The binder covered an exposed β-strand, together with the loops and helices beside it, on the CRISPR-associated endonuclease Cas2 from Bacillota. All structures and outcomes described here came from computational prediction and may not reflect real binding.

Target sequence: MRVLIMFDLPMDDTVAVRHYTQFRKFLIRQGYFMIQYSIYCKIMPNRDGVKSHIEYIKRYLPPDGAVYVLQVTEKQYQGMKLLTGKKQIIEEKLTIDKTIIF

Starting binder, a 91-residue minibinder: HSSIETMFSMLEFVKEIIESMPLEGTADFSFIAIINIGGVSAVIDVDSEEKKLNFELSKKKDGDESKIIKKVIKNLKEFVEFLEEKLKELQ

Predicted structure:
């Protein structure tokens, strides 16, 4: 399973920026990695733990803003298309396991 | 411009997302939106296997939360009407 967290948080003063930074650090400590700005992903072995994990995350949410959680299967996630730009380095290591030297 | 108007605008956006979801068939996903504004928290929880929407609205006072509403909603029209009524109660 893949758990995607996408957020839209205020950044309009020093307190808001601190809440934003603390939430990012919290997600990284929970095993999330960034796939795009404000979009974080965690790999979980199955559905059973996801609900409890989301309840835990709710305790650490910033006081203002929107947080979206999307849970999908690995197959659904691998169907995601990158229409422009480059994959993040961590995604390349998870899906491509060899180096080509030219 | 109020916190209630901002909450309503964000919930309208979530409504549009949910309306576009493929809830028919065998899709296996869950979607949760959590919106916090001015000590009010709205949670919308959609699971494709259960084919229902759970809504929770809560308000925090002095670091404690008090839950105002829990509801299971079977269709989006009912959800929109319910939401509009309850957000006006928070004014």
């Amino acid at each position: 399973m893949r758990v995607l967290i996408m957020f839209d948080l205020p950044m309009d003063d020093t307190v808001a920026v601190r809440h934003y930074t603390q939430f990012r650090k919290f997600l990284i400590r929970q095993g999330y990695f960034m796939i795009q700005y404000s979009i974080y992903c965690k790999i979980m072995p199955n559905r059973d733990g996801v609900k409890s994990h989301i309840e835990y995350i709710k305790r650490y949410l910033p006081p203002d803003g929107a947080v979206y959680v999307l849970q999908v299967t690995e197959k659904q996630y691998q169907g995601m298309k990158l229409l422009t730009g480059k994959k993040q380095i961590i995604e390349e290591k998870l899906t491509i396991d060899k180096t080509i030297i030219f | 411009h109020s916190s209630i108007e901002t909450m309503f605008s964000m919930l309208e956006f979530v409504k549009e997302i949910i309306e576009s979801m493929p809830l028919e068939g065998t899709a296996d996903f869950s979607f949760i939106a959590i919106i916090n504004i001015g000590g009010v928290s709205a949670v919308i929880d959609v699971d494709s296997e259960e084919k229902k929407l759970n809504f929770e609205l809560s308000k925090k006072k002095d670091g404690d939360e008090s839950k105002i509403i829990k509801k299971v909603i079977k269709n989006l029209k009912e959800f929109v009407e319910f939401l509009e009524e309850k957000l006006k109660e928070l004014q």

The binder's first strand paired backbone to backbone with target Gly65, Val67, Val69 and Gln71. Its side chains met target Tyr68 and Leu70 on one face of the sheet and Ile54, Lys58 and Leu61 on the other. Each mutant was made from, and compared with, the template, meaning the best design so far.

## Mutant 1: Ser30Asp

Ser30Asp, in the binder's first strand, scored below the template. The serine had joined target Gln71 through backbone pairing and a further hydrogen bond. The aspartate could not be placed reliably, so the cause remained unclear.

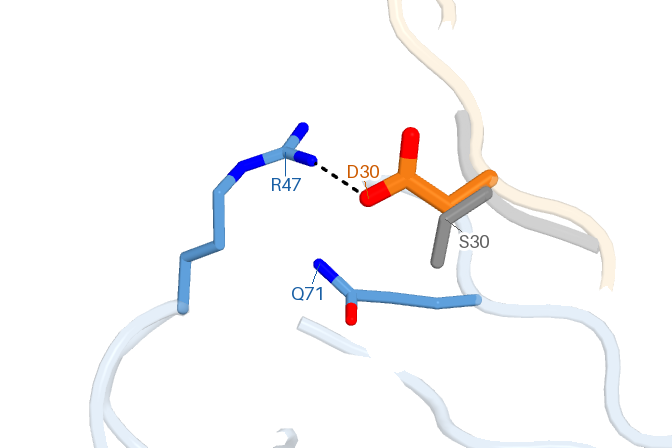
Ser30Asp beside target Arg47 and Gln71, with the old side chain gray, the new one orange and target residues blue. Throughout, dashed lines are the polar contacts of just the one model drawn; the discussion ignores those that don't recur across predictions.

## Mutant 2: Phe31Ile

With Phe31Ile, the modelled interface deteriorated sharply. This strand phenylalanine had rested against target Tyr68 and Leu70, and the mutant found no dependable pose. A shorter, branched side chain probably could not replace the flat ring.

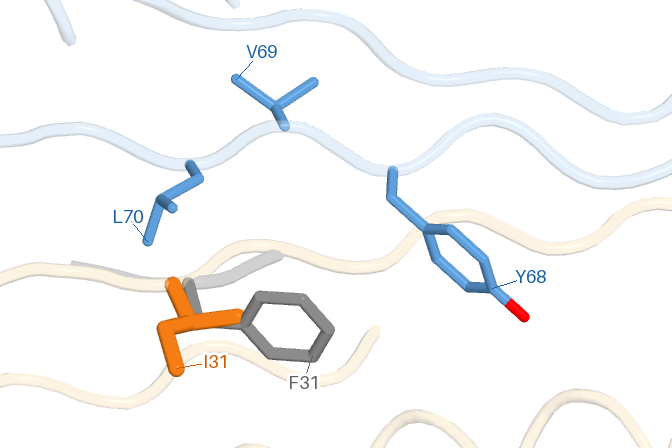
Phe31Ile with target Tyr68, Val69 and Leu70.

## Mutant 3: Ala33Leu

Ala33Leu came out far behind in the prediction. The alanine's methyl group, on the same face of the strand, had lain against target Tyr68. No trustworthy complex emerged with leucine, perhaps because there was little room there.

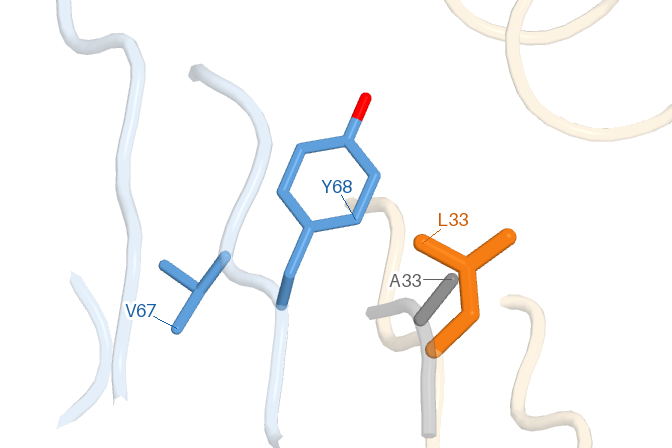
Ala33Leu with target Val67 and Tyr68.

## Mutant 4: Phe31Trp and Asn36Asp

Together, Phe31Trp and Asn36Asp made the modelled interaction much weaker. One enlarged the ring facing target Tyr68 and Leu70; the other charged a strand position that had hydrogen-bonded to the backbone of target Pro62 and Gly65. The pose was uncertain, and the two effects could not be separated.

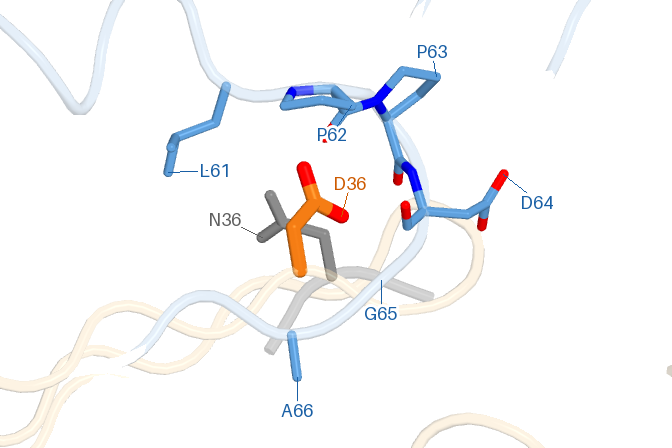
Asn36Asp, laid onto the earlier design's pose, with target Leu61 through Ala66.

## Mutant 5: Ile32Glu and Ser48Tyr

The mutant carrying Ile32Glu and Ser48Tyr scored far below the template. Binder Ile32 had paired with target Val69 and leaned on Ile54, whereas loop residue Ser48 had no lasting contact. A charge beside a hydrophobic residue was the likelier problem, although no reliable pose confirmed it.

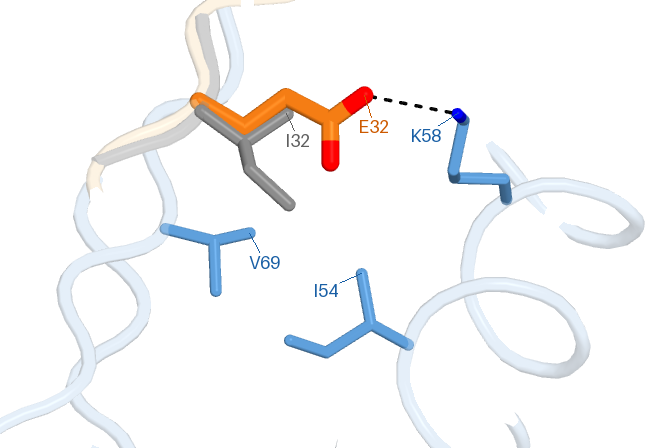
Ile32Glu with target Ile54, Lys58 and Val69.

## Mutant 6: Phe31Tyr and Gly38Arg

Phe31Tyr with Gly38Arg caused a large deterioration in the modelled interface. The ring at target Tyr68 and Leu70 gained a hydroxyl, and a flexible loop glycine, whose backbone had bonded to target Asp64, gained a long side chain. Either could have left the binding mode unresolved.

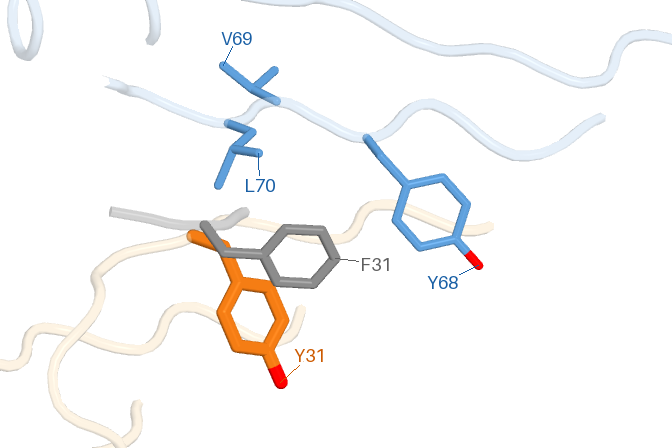
Phe31Tyr with target Tyr68, Val69 and Leu70.

## Mutant 7: Phe31Tyr and Glu49Arg

Combining Phe31Tyr with Glu49Arg left the design far behind in the prediction. Binder loop residue Glu49 had only grazed target Arg47, which arginine might repel. The pose was again doubtful, and the shared tyrosine suggested, without proving, that a hydroxyl suited position 31 poorly.

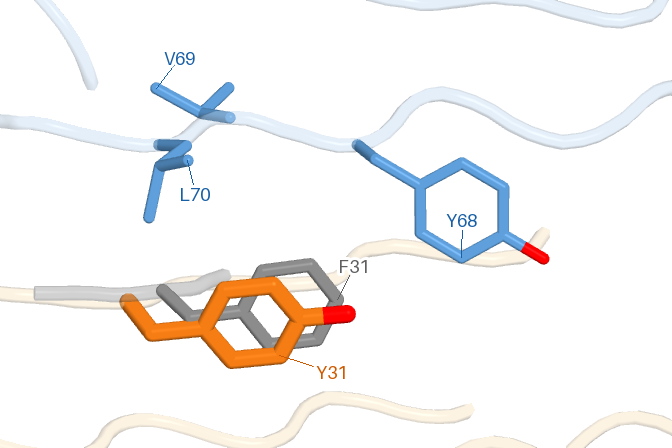
Phe31Tyr beside target Tyr68, Val69 and Leu70.

## Mutant 8: Val14Phe

The modelled interaction became much weaker with Val14Phe. This valine in the binder's first helix had scarcely reached target Tyr68. A bulky ring may have crowded the interface or the binder's own core, but the model offered no credible pose.

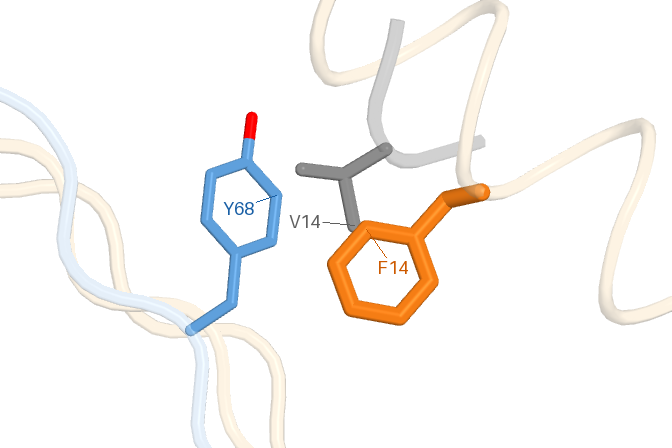
Val14Phe with target Tyr68.

## Mutant 9: Ser30Leu and Asn36Met

Ser30Leu and Asn36Met scored about level with the template, which was retained. Both strand positions kept their backbone pairing but traded other hydrogen bonds for packing: leucine against target Lys51 and Gln71, methionine against Leu61 and Asp64 through Ala66. Binder Asp28 lost touch with target Thr73, and gains and losses apparently balanced.

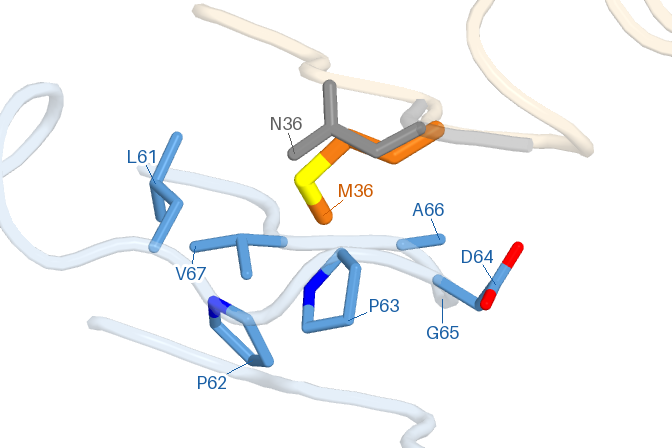
Asn36Met with target Leu61 through Val67.

## Mutant 10: Ile32Val and Asn75Arg

With Ile32Val and Asn75Arg, the modelled interface improved greatly, and this mutant became the template. The smaller valine kept the pairing with target Val69 but no longer touched Ile54. Position 75, in the binder's second helix, had no stable target contact before or after.

The pose shifted, bringing first-helix Met10 onto target Met6 and binder Ile17 onto target Leu70 and Met80. Hydrogen bonds from binder Asn36 to target Pro62 and from binder Gly38 to target Asp64 disappeared. The added hydrophobic packing plausibly outweighed them, but neither edit could be credited alone.

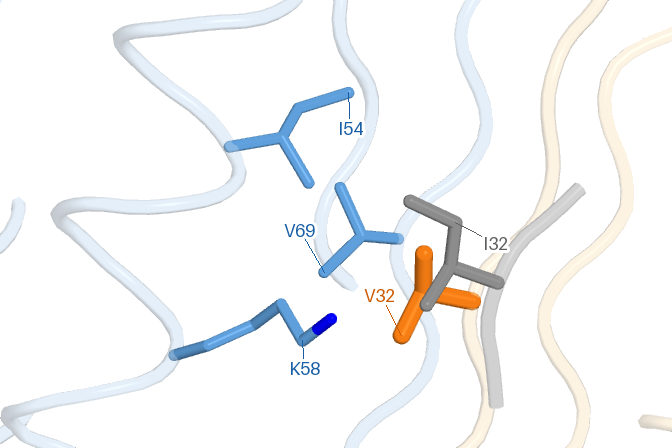
Ile32Val with target Ile54, Lys58 and Val69.

## Mutant 11: Thr6Ser

Thr6Ser left the modelled interface essentially unchanged and was not kept. Like the threonine, this first-helix serine lay against target Asp8. It added a hydrogen bond there, which may have done little more than replace one with water.

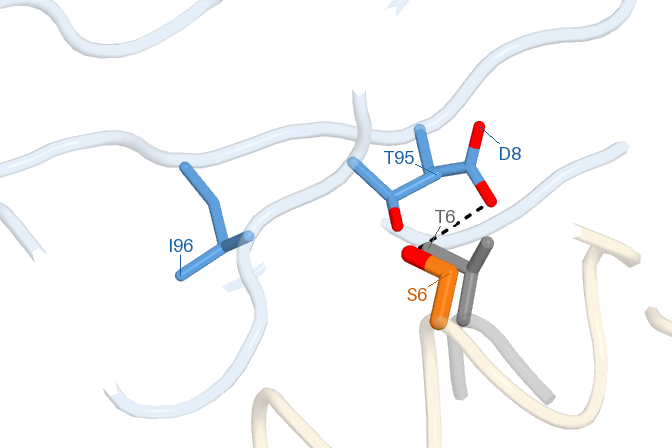
Thr6Ser with target Asp8, Thr95 and Ile96.

## Mutant 12: Asn36Asp and Glu49Leu

Asn36Asp with Glu49Leu came out roughly even in the prediction, so the template stayed. The aspartate still paired with target Gly65 but sat near the similarly charged Asp64. Leucine remained against target Arg47 without the glutamate's salt bridge. Both apparent costs were tolerated, hinting that tryptophan had been the larger problem in mutant 4, although the templates differed.

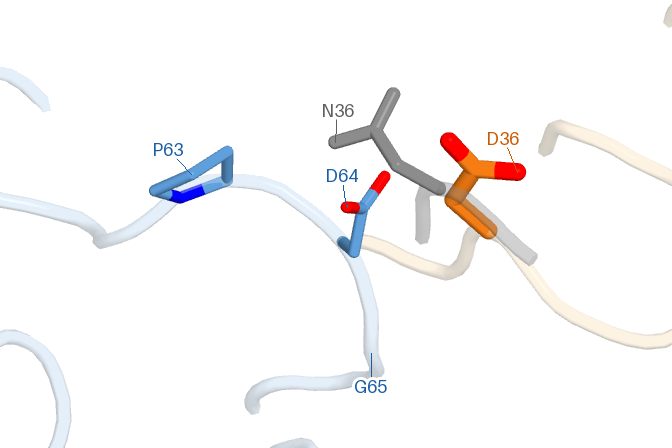
Asn36Asp with target Pro63, Asp64 and Gly65.

## Mutant 13: Ala27Lys and Asp47Lys

The modelled interaction weakened with Ala27Lys and Asp47Lys. Binder loop position 27 lost its faint contact with target Gln76. In the second strand, binder Asp47 had formed a salt bridge with target Arg47, whereas its replacement lay against Lys51. Binder Ser30 gained packing on target Gln71, while binder Asp28 left Thr73. Reversing a charge beside this basic patch was a plausible cause.

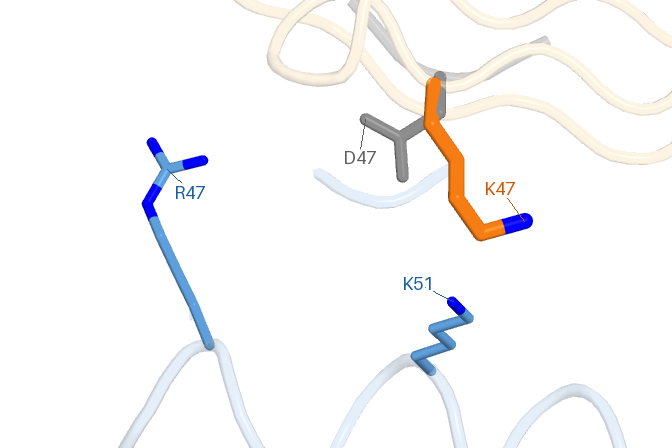
Asp47Lys with target Arg47 and Lys51.

## Mutant 14: Phe29Trp

Phe29Trp scored above the template and replaced it. Both rings at this loop position only brushed the target, phenylalanine at Arg47, Gln71 and Val72, tryptophan at Gln71, Val72 and Gln76. The benefit therefore seemed indirect, perhaps from reshaping the loop. Binder Pro22 settled against target Gln76 and Gly79, and binder Leu23 reached Gln76 as binder Met21 left it.

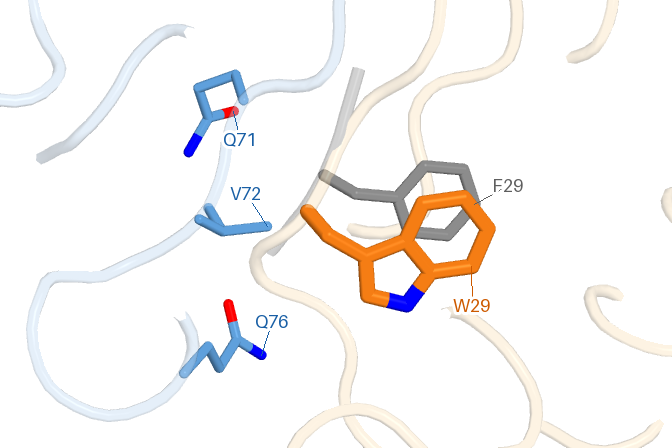
Phe29Trp with target Gln71, Val72 and Gln76.

## Mutant 15: Ser3Ala and Ile37Thr

Ser3Ala and Ile37Thr made no clear difference to the modelled interaction and were dropped. First-helix position 3 still only skimmed target Asp8, and the strand threonine rested on target Gly65 as isoleucine had. A new salt bridge between binder Lys60 and target Asp64 brought no evident advantage.

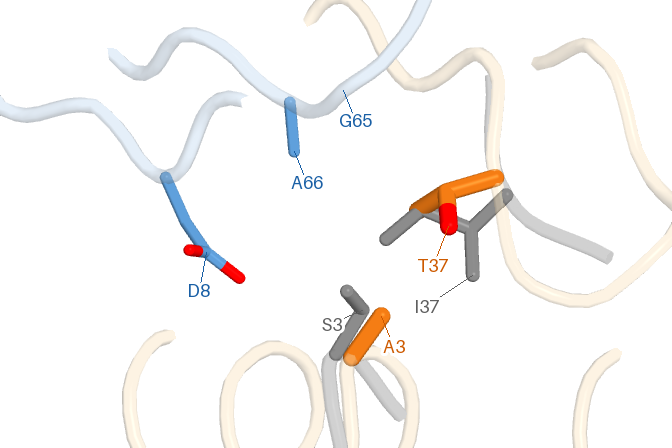
Ile37Thr and Ser3Ala with target Asp8, Gly65 and Ala66.

## Mutant 16: Glu5Asp and Ala33Glu

Glu5Asp with Ala33Glu came out behind in the prediction. First-helix position 5 made no persistent target contact in either form. The glutamate still met target Tyr68, but brought bulk and charge to an aromatic surface. Binder Pro22 and Leu23 lost their recent contacts, which new ones from binder Met21, Ile35 and Asn36 apparently did not offset.

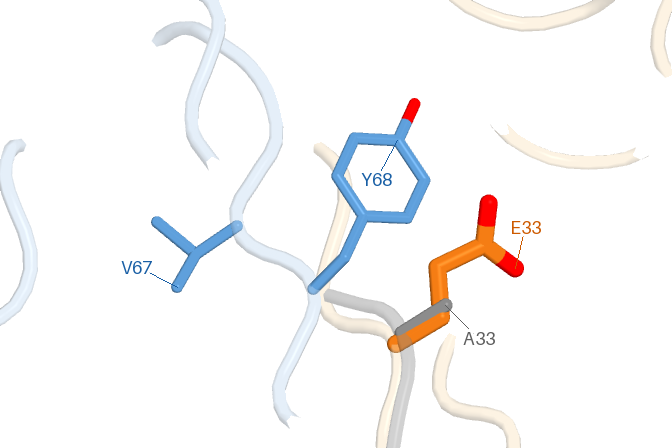
Ala33Glu with target Val67 and Tyr68.

## Mutant 17: Phe13Gly and Ser30Asp

The mutant with Phe13Gly and Ser30Asp scored about the same as the template, which stood. Glycine removed the first-helix ring's light contacts with target Met6, Thr84, Lys87 and Ile100. Binder Ile17 also left target Leu70, and binder Leu23 left Met80. The aspartate kept its backbone pairing with target Gln71 and exchanged the serine's other hydrogen bond for salt bridges with Arg47 and Lys51, possibly compensating. Given mutant 1, its effect seemed to depend on context.

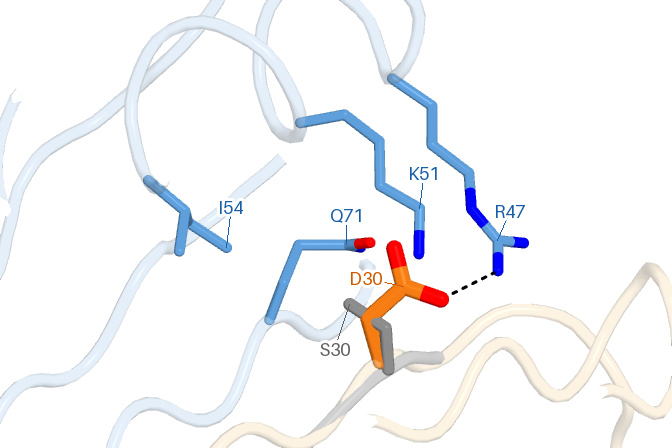
Ser30Asp with target Arg47, Lys51, Ile54 and Gln71.

## What the target wanted from a binder

The best design was mutant 14, carrying Phe29Trp, Ile32Val and Asn75Arg. It scored far above the starting binder, and its interface was predicted with confidence.

Final sequence: HSSIETMFSMLEFVKEIIESMPLEGTADWSFVAIINIGGVSAVIDVDSEEKKLNFELSKKKDGDESKIIKKVIKRLKEFVEFLEEKLKELQ

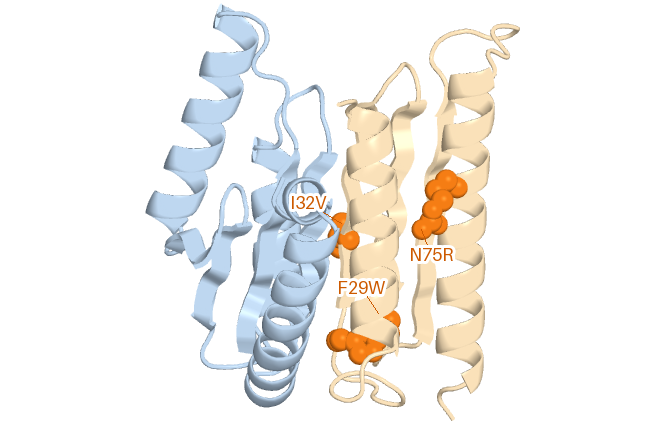
The final complex, with the target pale blue, the binder pale orange and side chains differing from the start as orange spheres.

The predictions favored a binder strand paired with target Gly65 through Gln71. Against target Tyr68 and Leu70, they preferred phenylalanine at binder position 31 and a small alanine at 33. Valine served at 32, while binder Ile34 covered target Lys58 and Leu61. Both advances extended packing beyond the strand, through binder Met10 and Ile17 and then Pro22 and Leu23, the latter pair accompanying tryptophan at 29. Acidic binder residues at 45, 47 and 49 complemented target Arg47, Lys51 and Lys58, although the salt bridge from 49 appeared dispensable.

Binder positions 3, 6, 36 and 37 tolerated change, and position 30 did so in some contexts. The predictions argued against replacing binder Phe31 or adding bulk at 14 or 33. Less directly, since these edits came in pairs, they discouraged negative charge at 32 or 33 and positive charge facing the target's basic patch.